Designing a nanobody against an antibiotic biosynthesis monooxygenase

An aspartate sits in a loop just past one of the helices of this antibiotic biosynthesis monooxygenase from Actinomycetes. It borders a patch of hydrophobic side chains supplied by helices and strands, and together they form the site for a 118-residue nanobody. No binder here has been made or tested; the structures and outcomes are all computed.

Target: MSQNPVVVTAVFQFRPDARDRVRDALRAAAARVHEEPGCELYALHEAEDRLVLVEKWASRRALDTHSAATAVRDLHARVDDLLLAPAEVTVLSPVPSGRPDRGAL

Starting nanobody: QVQLVETGGGLVQAGGSLRLSCATSGFDFSIESMGWYRQAPGKERELVASIAILGSTHYADSVKGRFTISRDNAKNTISLEMNSLKPDDTAVYYCNINSWYPTGEENWGQGTQVTVSS

The predicted pose of the binder on its target:
Amino acid sequence: MSQNPVVVTAVFQFRPDARDRVRDALRAAAARVHEEPGCELYALHEAEDRLVLVEKWASRRALDTHSAATAVRDLHARVDDLLLAPAEVTVLSPVPSGRPDRGAL
Amino acid sequence: QVQLVETGGGLVQAGGSLRLSCATSGFDFSIESMGWYRQAPGKERELVASIAILGSTHYADSVKGRFTISRDNAKNTISLEMNSLKPDDTAVYYCNINSWYPTGEENWGQGTQVTVSS
Repeated sequence: MSQNPVVVTAVFQFRPDARDRVRDALRAAAARVHEEPGCELYALHEAEDRLVLVEKWASRRALDTHSAATAVRDLHARVDDLLLAPAEVTVLSPVPSGRPDRGAL
Repeated sequence: QVQLVETGGGLVQAGGSLRLSCATSGFDFSIESMGWYRQAPGKERELVASIAILGSTHYADSVKGRFTISRDNAKNTISLEMNSLKPDDTAVYYCNINSWYPTGEENWGQGTQVTVSS
């Protein structure tokens, strides 16, 4: 039984003319992903030239299941040609520190 | 199940060219982003080039301008045209589905060796 949550950042550098389409695709994906087992956070953020997901999964197994699920496949198909580079996904191990409500996701 | 068969490797002089090919089966190629990867001895496997479902491409900085990835959806194949080869390009080259997540390694083929002599 895994007790090690994982955190993910995913960065989507969209083409200048594709911001709205990428945002819409990510919002649609989030609605589906929030219902996936082990999803503790899937939160979309926007910068001038990119969109960023911050994710938390209950376990590496939950993340692996998500990575193969239809929501991700549909998202990938919808945005792959709208990005300047492949999405940059980083898997992180939490390092909780200080106050639990401020030092951990 | 998923099968990936790489061909076209060999020994070539620096400055030379090679064209790699990847035959795929066991999945719906038409809806997958694909990539070429390489692994030199003692190093981690790295993405060299990728091609999206509708044909958009991306290249690692180390090969940009020298390598060209292409796909043929009718034949379920991808190719890597490698020009101006350097000794640092020496590696085993693999194709695979280009997943955004660095997950397990279930579907790798045998790869094809590229050796670039000085």

Numbering is sequential along each chain, not an antibody scheme. The nanobody's CDR2 lies against the target's Asp81, its CDR1 reaches Asp80, and its CDR3 covers the hydrophobic patch. Each trial mutates the parent, the best design so far, and mutations always refer to the nanobody.

The first trial is A52S+L54W+Y101W. Ala52 rests on the target's Asp80 and Asp81, Leu54 hydrogen-bonds to Asp81 through its backbone, and Tyr101 packs around Leu63 and Val89 while bonding to Glu55 and His66. The variant comes out behind in the prediction. It has no reliable pose, so the cause is unclear.

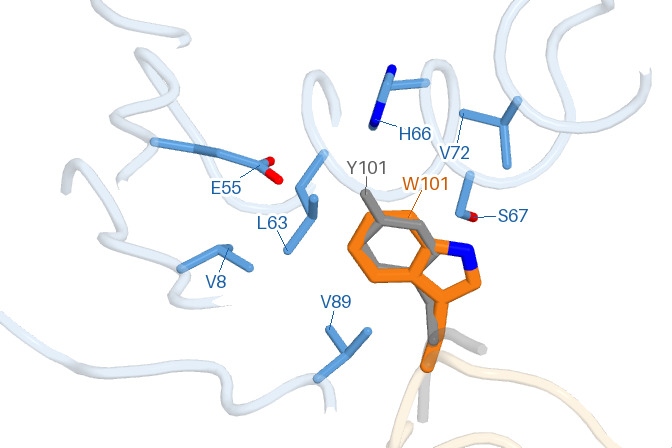
Y101W near the target's Leu63, His66 and Val89, with the old side chain gray, the new one orange and target residues blue. In every panel, a dashed line is a polar contact in that particular model; the discussion ignores those that don't recur across predictions.

L54E+N98L changes Leu54, which also packs on the target's Asp81, and Asn98, which grazes His76 and Pro86. This pair also falls behind, without a dependable pose. A glutamate beside the target's two aspartates could be repelled, though the leucine may contribute too.

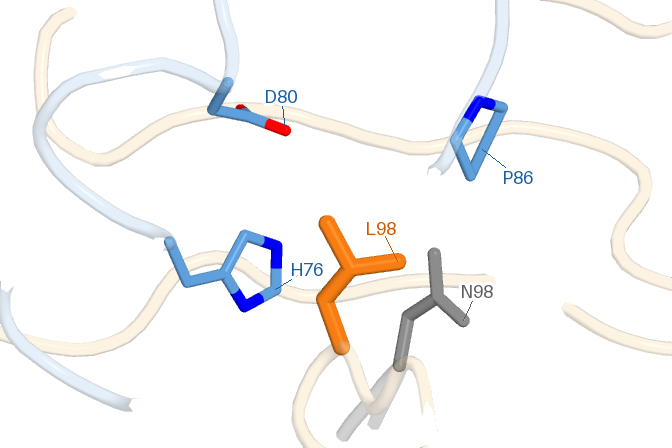
N98L with the target's His76, Asp80 and Pro86.

Next is I53P+S99R. Ile53 packs on the target's Ala77, while Ser99 has no stable contact. The prediction puts this variant far ahead, and it becomes the parent. Pro53 only brushes Asp80 and Asp81, and Arg99 only brushes His76, but the nanobody's Trp100 gains a hydrogen bond to Asp80 and packing on Val89. The benefit may be indirect, perhaps from proline stiffening CDR2 or arginine shifting CDR3.

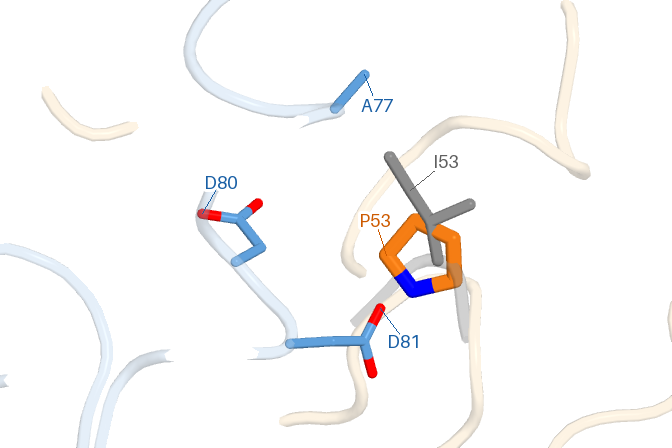
I53P with the target's Ala77, Asp80 and Asp81.

In S56I+N98V+R99L, the best-connected residue is Ser56, which hydrogen-bonds to the target's Arg15 and Asp81. Asn98 now packs on Pro86, and Arg99 grazes His76. The result comes out behind. Ile56 keeps the backbone bond to Asp81 but has no hydroxyl for the side-chain bonds, a plausible cost. Val98 still meets Pro86, Leu99 finds no steady partner, and Trp100 loses its recent gains.

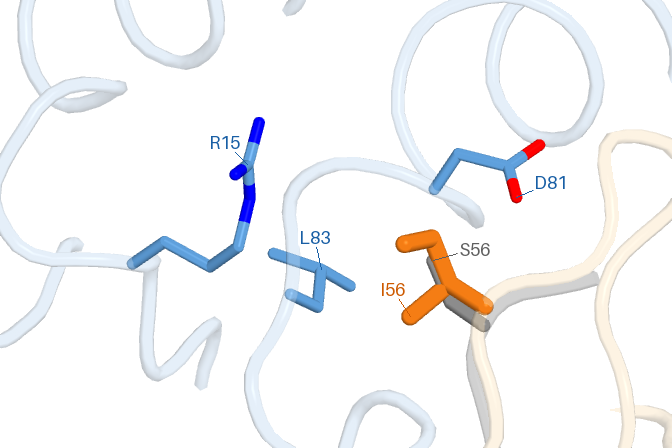
S56I with the target's Arg15, Asp81 and Leu83.

S33Y+S56H+H58F replaces the serines bonded to the target's Asp80 and Asp81, along with His58, which lies on Ala85 and Pro86. It lands far behind in the prediction, with no trustworthy pose. Rings may simply not fit where small hydroxyl side chains meet the aspartates.

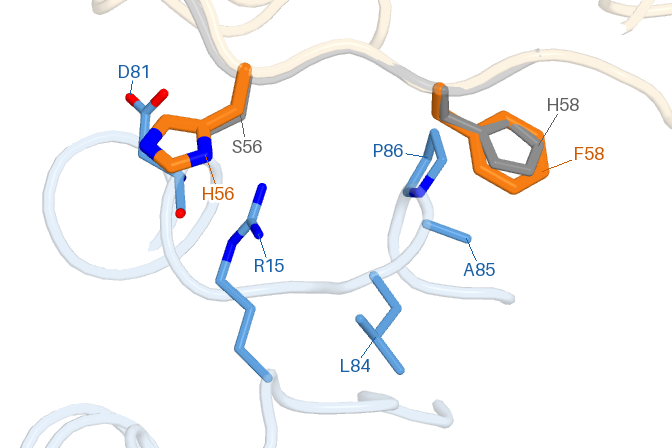
H58F and S56H laid onto the parent's pose, near the target's Arg15, Asp81, Ala85 and Pro86.

L54R+N98T+R99F alters Leu54 on the target's Asp81, Asn98 on Pro86 and Arg99 near His76. The variant comes out far behind. Arg54 does form a salt bridge with Asp81, and Phe99 packs on Arg73, but Thr98 only skims His76 and the nanobody's Pro102 loses its backbone bond to Arg60. An attractive charge pair is no guarantee, particularly at an exposed position where water competes for it.

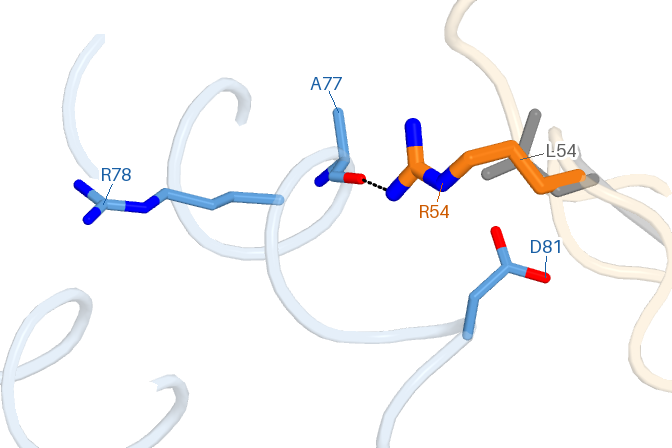
L54R with the target's Ala77, Arg78 and Asp81.

A52V+G55L enlarges Ala52, which sits against both target aspartates, and Gly55, whose backbone bonds to Asp81. The prediction leaves it far behind and settles on no pose. There may be little spare room here, and glycine permits backbone angles that leucine resists.

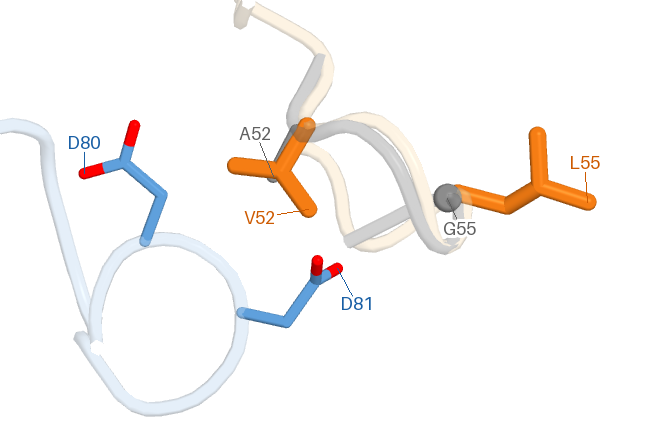
A52V and G55L laid onto the parent's pose, beside the target's Asp80 and Asp81.

A52G+S56T removes the methyl group touching the target's Asp80 and Asp81 and adds one to the serine bonded to Arg15 and Asp81. Modest as these mutations are, the variant ends up far behind, its placement uncertain. Glycine could cost packing and loosen the loop, but this trial cannot separate the two changes.

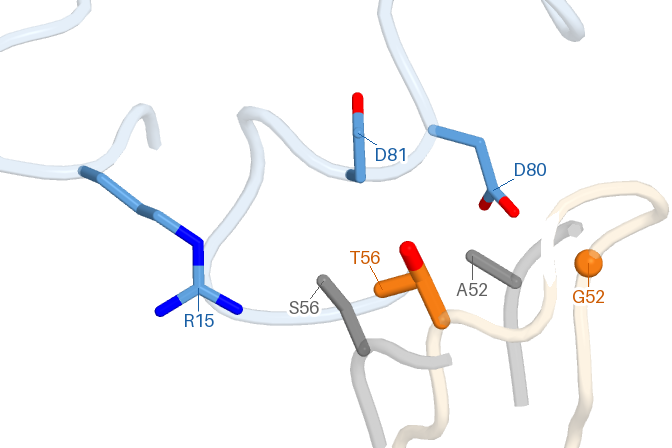
S56T and A52G with the target's Arg15, Asp80 and Asp81.

A52Y+Y101L changes the same alanine against the aspartates, plus the tyrosine spanning the target's Leu63, His66 and Val89. Again the design is far behind, with no credible pose. Crowding by a ring at position 52 is one possible explanation.

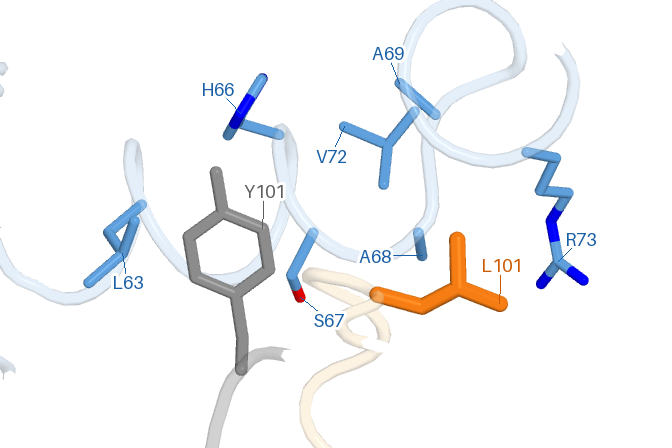
Y101L laid onto the parent's pose, near the target's Leu63, His66, Ser67 and Val72.

P53R+L54H+S56W rewrites much of CDR2, where Pro53 skims the target's aspartates and Leu54 and Ser56 bond to Asp81. It comes out far behind in the prediction. No clear pose emerges, and so much added bulk may keep the loop from closing around Asp81.

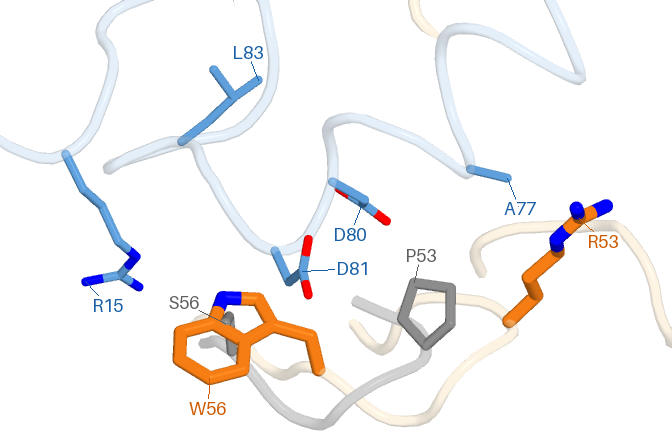
S56W and P53R with the target's Arg15, Ala77, Asp80 and Asp81.

S50M+P53N involves two light contacts, Ser50 with the target's Pro86 and Pro53 with the aspartates. The prediction has it about level, and the parent stays. Met50 packs on Pro86, Asn53 grazes Ala77 and Asp81, and Trp100 adds packing on Asp80. Proline seems dispensable at 53, unless the methionine offsets its loss.

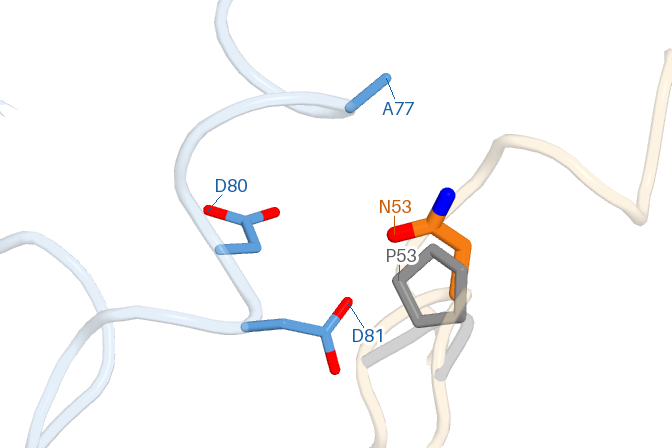
P53N with the target's Ala77, Asp80 and Asp81.

P53Y+W100T pairs that lightly touching proline with Trp100, which packs on the target's Phe12, Leu75, His76, Val79, Ala87 and Val89 and bonds to His76 and Asp80. This variant trails far behind and lacks a reliable pose. Threonine probably cannot fill the hollow that the indole ring occupies, though Tyr53 may share the blame.

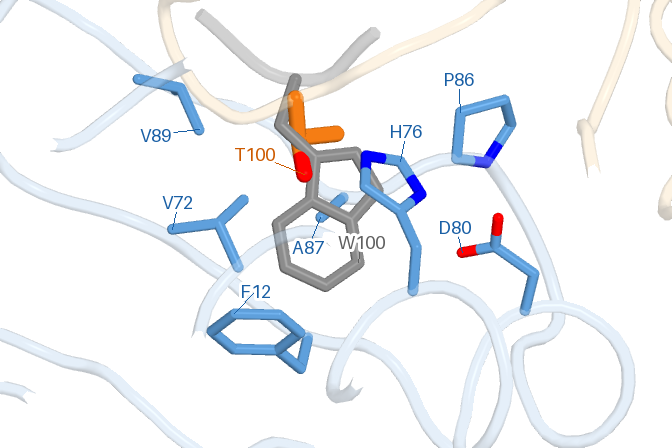
W100T laid onto the parent's pose, among the target's Phe12, His76, Asp80 and Val89.

S50W+H58Y+Y101I changes Ser50 near the target's Pro86, His58 on Ala85 and Pro86, and Tyr101 with its bonds to Glu55 and His66. It comes out ahead in the prediction and is the new parent. Trp50 packs on Asp80 and Pro86, and Tyr58 keeps the histidine's contacts. Ile101 gives up the hydrogen bonds but still packs on Leu63, Ser67 and Val89, while the nanobody's Pro102 leaves Val91. Better coverage of Pro86, whose ring suits aromatic partners, may outweigh those losses.

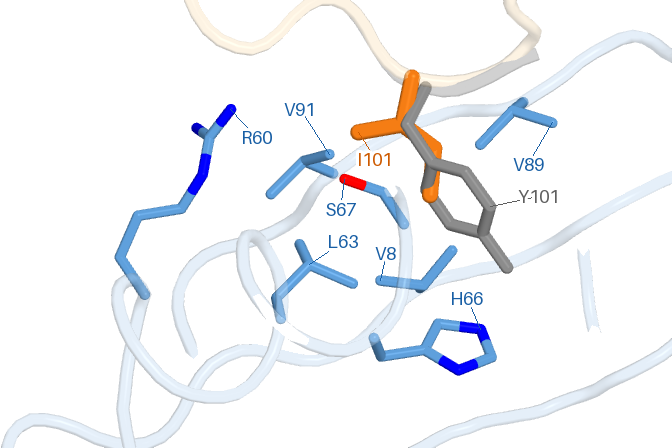
Y101I with the target's Leu63, His66, Ser67 and Val89.

S33T+A52V adds a little bulk to Ser33, bonded to the target's Asp80, and to Ala52, lying on both aspartates. The prediction places it far behind, with no firm pose. Threonine retains a hydroxyl, so the trouble may be fitting branched side chains into a tight space.

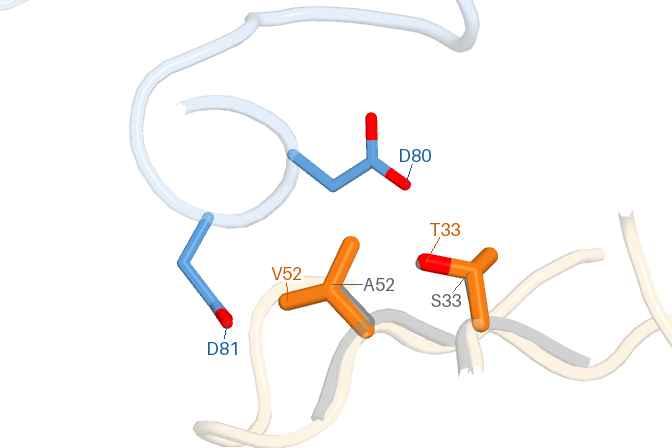
A52V and S33T laid onto the parent's pose, beside the target's Asp80 and Asp81.

S56T+N98F changes Ser56, bonded to the target's Asp81, and Asn98, which in this parent just reaches His76 and Pro86. The variant moves ahead, and both mutations carry forward. Thr56 preserves the bonds to Asp81, Phe98 packs on His76 and Pro86, and the nanobody's Ile101 trades Ser67 for Val91. The phenyl ring plausibly fills a gap. Threonine's acceptance here also casts suspicion on A52G in the earlier pairing, although the parent differs.

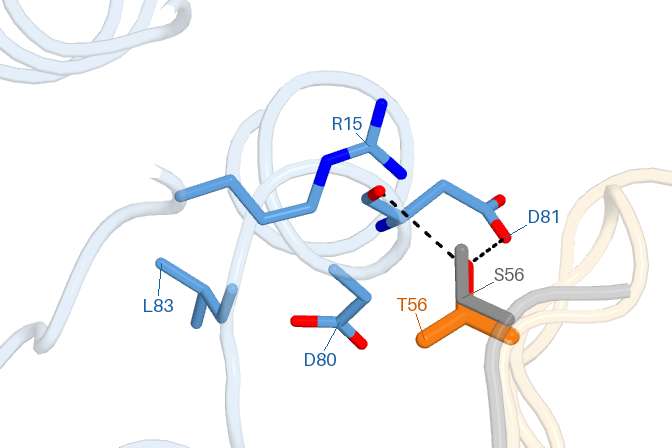
S56T with the target's Arg15, Asp80, Asp81 and Leu83.

W50I+G55K+W100H replaces Trp50 on the target's Asp80 and Pro86, Gly55 at Asp81, and Trp100 in the hydrophobic hollow. It comes out far behind. Ile50 holds only Pro86, and Lys55 keeps the backbone bond. His100 bonds to His76 but no longer reaches Phe12, Leu75 or Val79. The nanobody's Phe98 loses its packing too, and its Arg99 nears the like-charged Arg73. New bonds from Tyr58 to the target's backbone apparently cannot repay the lost hydrophobic contact.

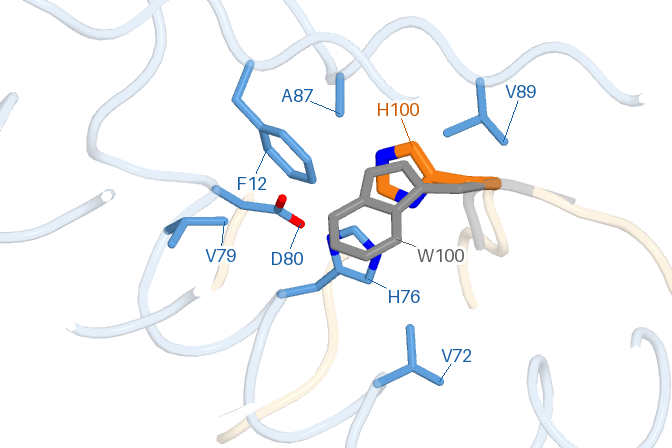
W100H with the target's Phe12, His76, Val79 and Val89.

I31M+T103E works at the edges, where Ile31 brushes the target's Arg73 and Ala77 and Thr103 packs on Asp64. The design drops far behind in the prediction, without a convincing pose. Repulsion between Glu103 and the target's Asp64 is a reasonable guess.

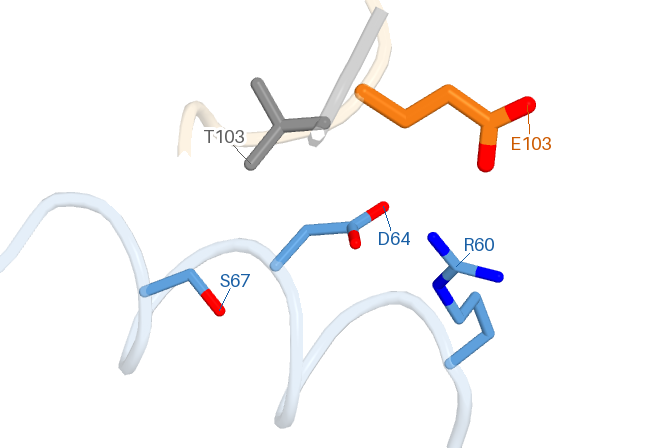
T103E laid onto the parent's pose, near the target's Arg60, Asp64 and Ser67.

G55S+P102R changes two residues that bond through their backbones, Gly55 to the target's Asp81 and Pro102 to Arg60. This one also comes out far behind. Neither new residue keeps a stable contact. Glycine and proline both shape loops, so replacing them may disturb how the nanobody sits.

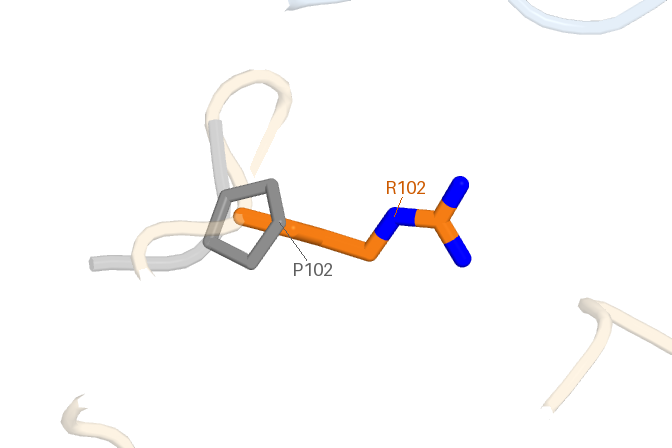
P102R with the parent laid onto the variant's pose, where no target residue is close enough to draw.

W50S+L54G+I101Y restores two starting residues and strips the side chain from Leu54. In the parent, Trp50 packs on the target's Asp80 and Pro86, Leu54 on Asp81, and Ile101 on Leu63, Val89 and Val91. The prediction puts the variant ahead, making it the parent. Gly54 keeps the backbone bond to Asp81, and Tyr101 retains the packing while adding a bond to Arg60, which the nanobody's Pro102 releases. Ser50 only grazes Pro86, but Trp100 now packs there and bonds to Asp80, leaving Val72 and Val89. With Phe98 also covering Pro86, a large residue at 50 may be redundant, though no mutation can be credited alone.

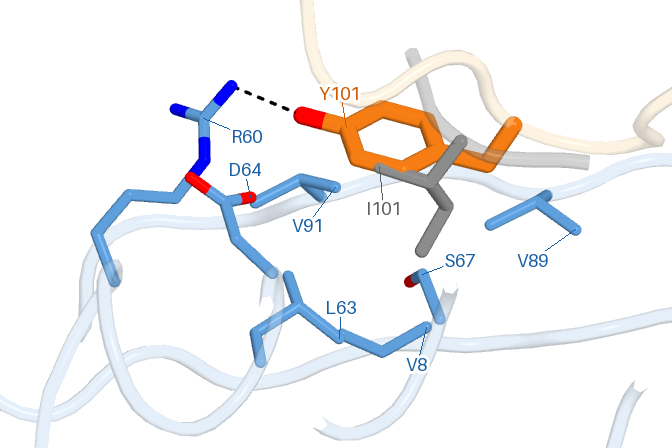
I101Y with the target's Arg60, Leu63, Val89 and Val91.

This is the best design overall, far ahead of the start in the prediction and with a confidently modelled interface. It carries I53P+L54G+S56T+H58Y+N98F+S99R.

Final nanobody: QVQLVETGGGLVQAGGSLRLSCATSGFDFSIESMGWYRQAPGKERELVASIAPGGTTYYADSVKGRFTISRDNAKNTISLEMNSLKPDDTAVYYCNIFRWYPTGEENWGQGTQVTVSS

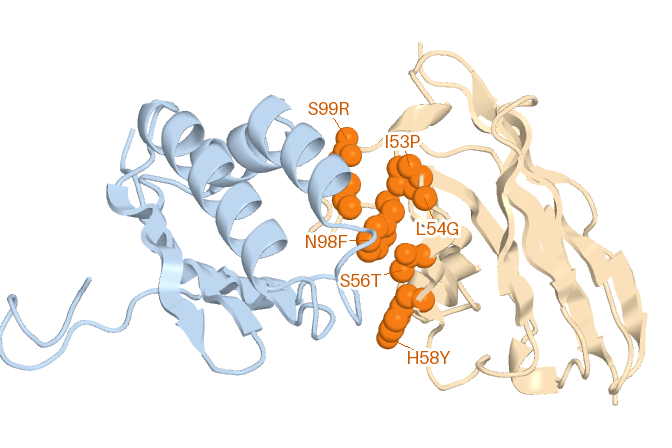
The whole final complex, with the target pale blue, the nanobody pale orange and side chains that differ from the start as orange spheres.

Against this target, the predictions favor a compact CDR2 around Asp81, with backbone hydrogen bonds from nanobody positions 54 to 56, glycine at 55 and a small hydroxyl side chain at 56. Position 54 needs no side chain to make its bond. Ser33 and Ala52 suit the space beside Asp80, and every variant changing either one falls behind, though always alongside other mutations.

On the hydrophobic patch, the predictions favor Trp100 against the target's Phe12, Leu75 and Val79, tyrosine or isoleucine at 101 over Leu63 and Val89, and aromatic rings at 58 and 98 around Pro86. Positions 50 and 53 appear more forgiving. The changes to avoid, as far as these combined mutations reveal, are crowding the aspartates, shrinking Trp100, and placing acidic side chains beside the target's Asp64 or Asp81.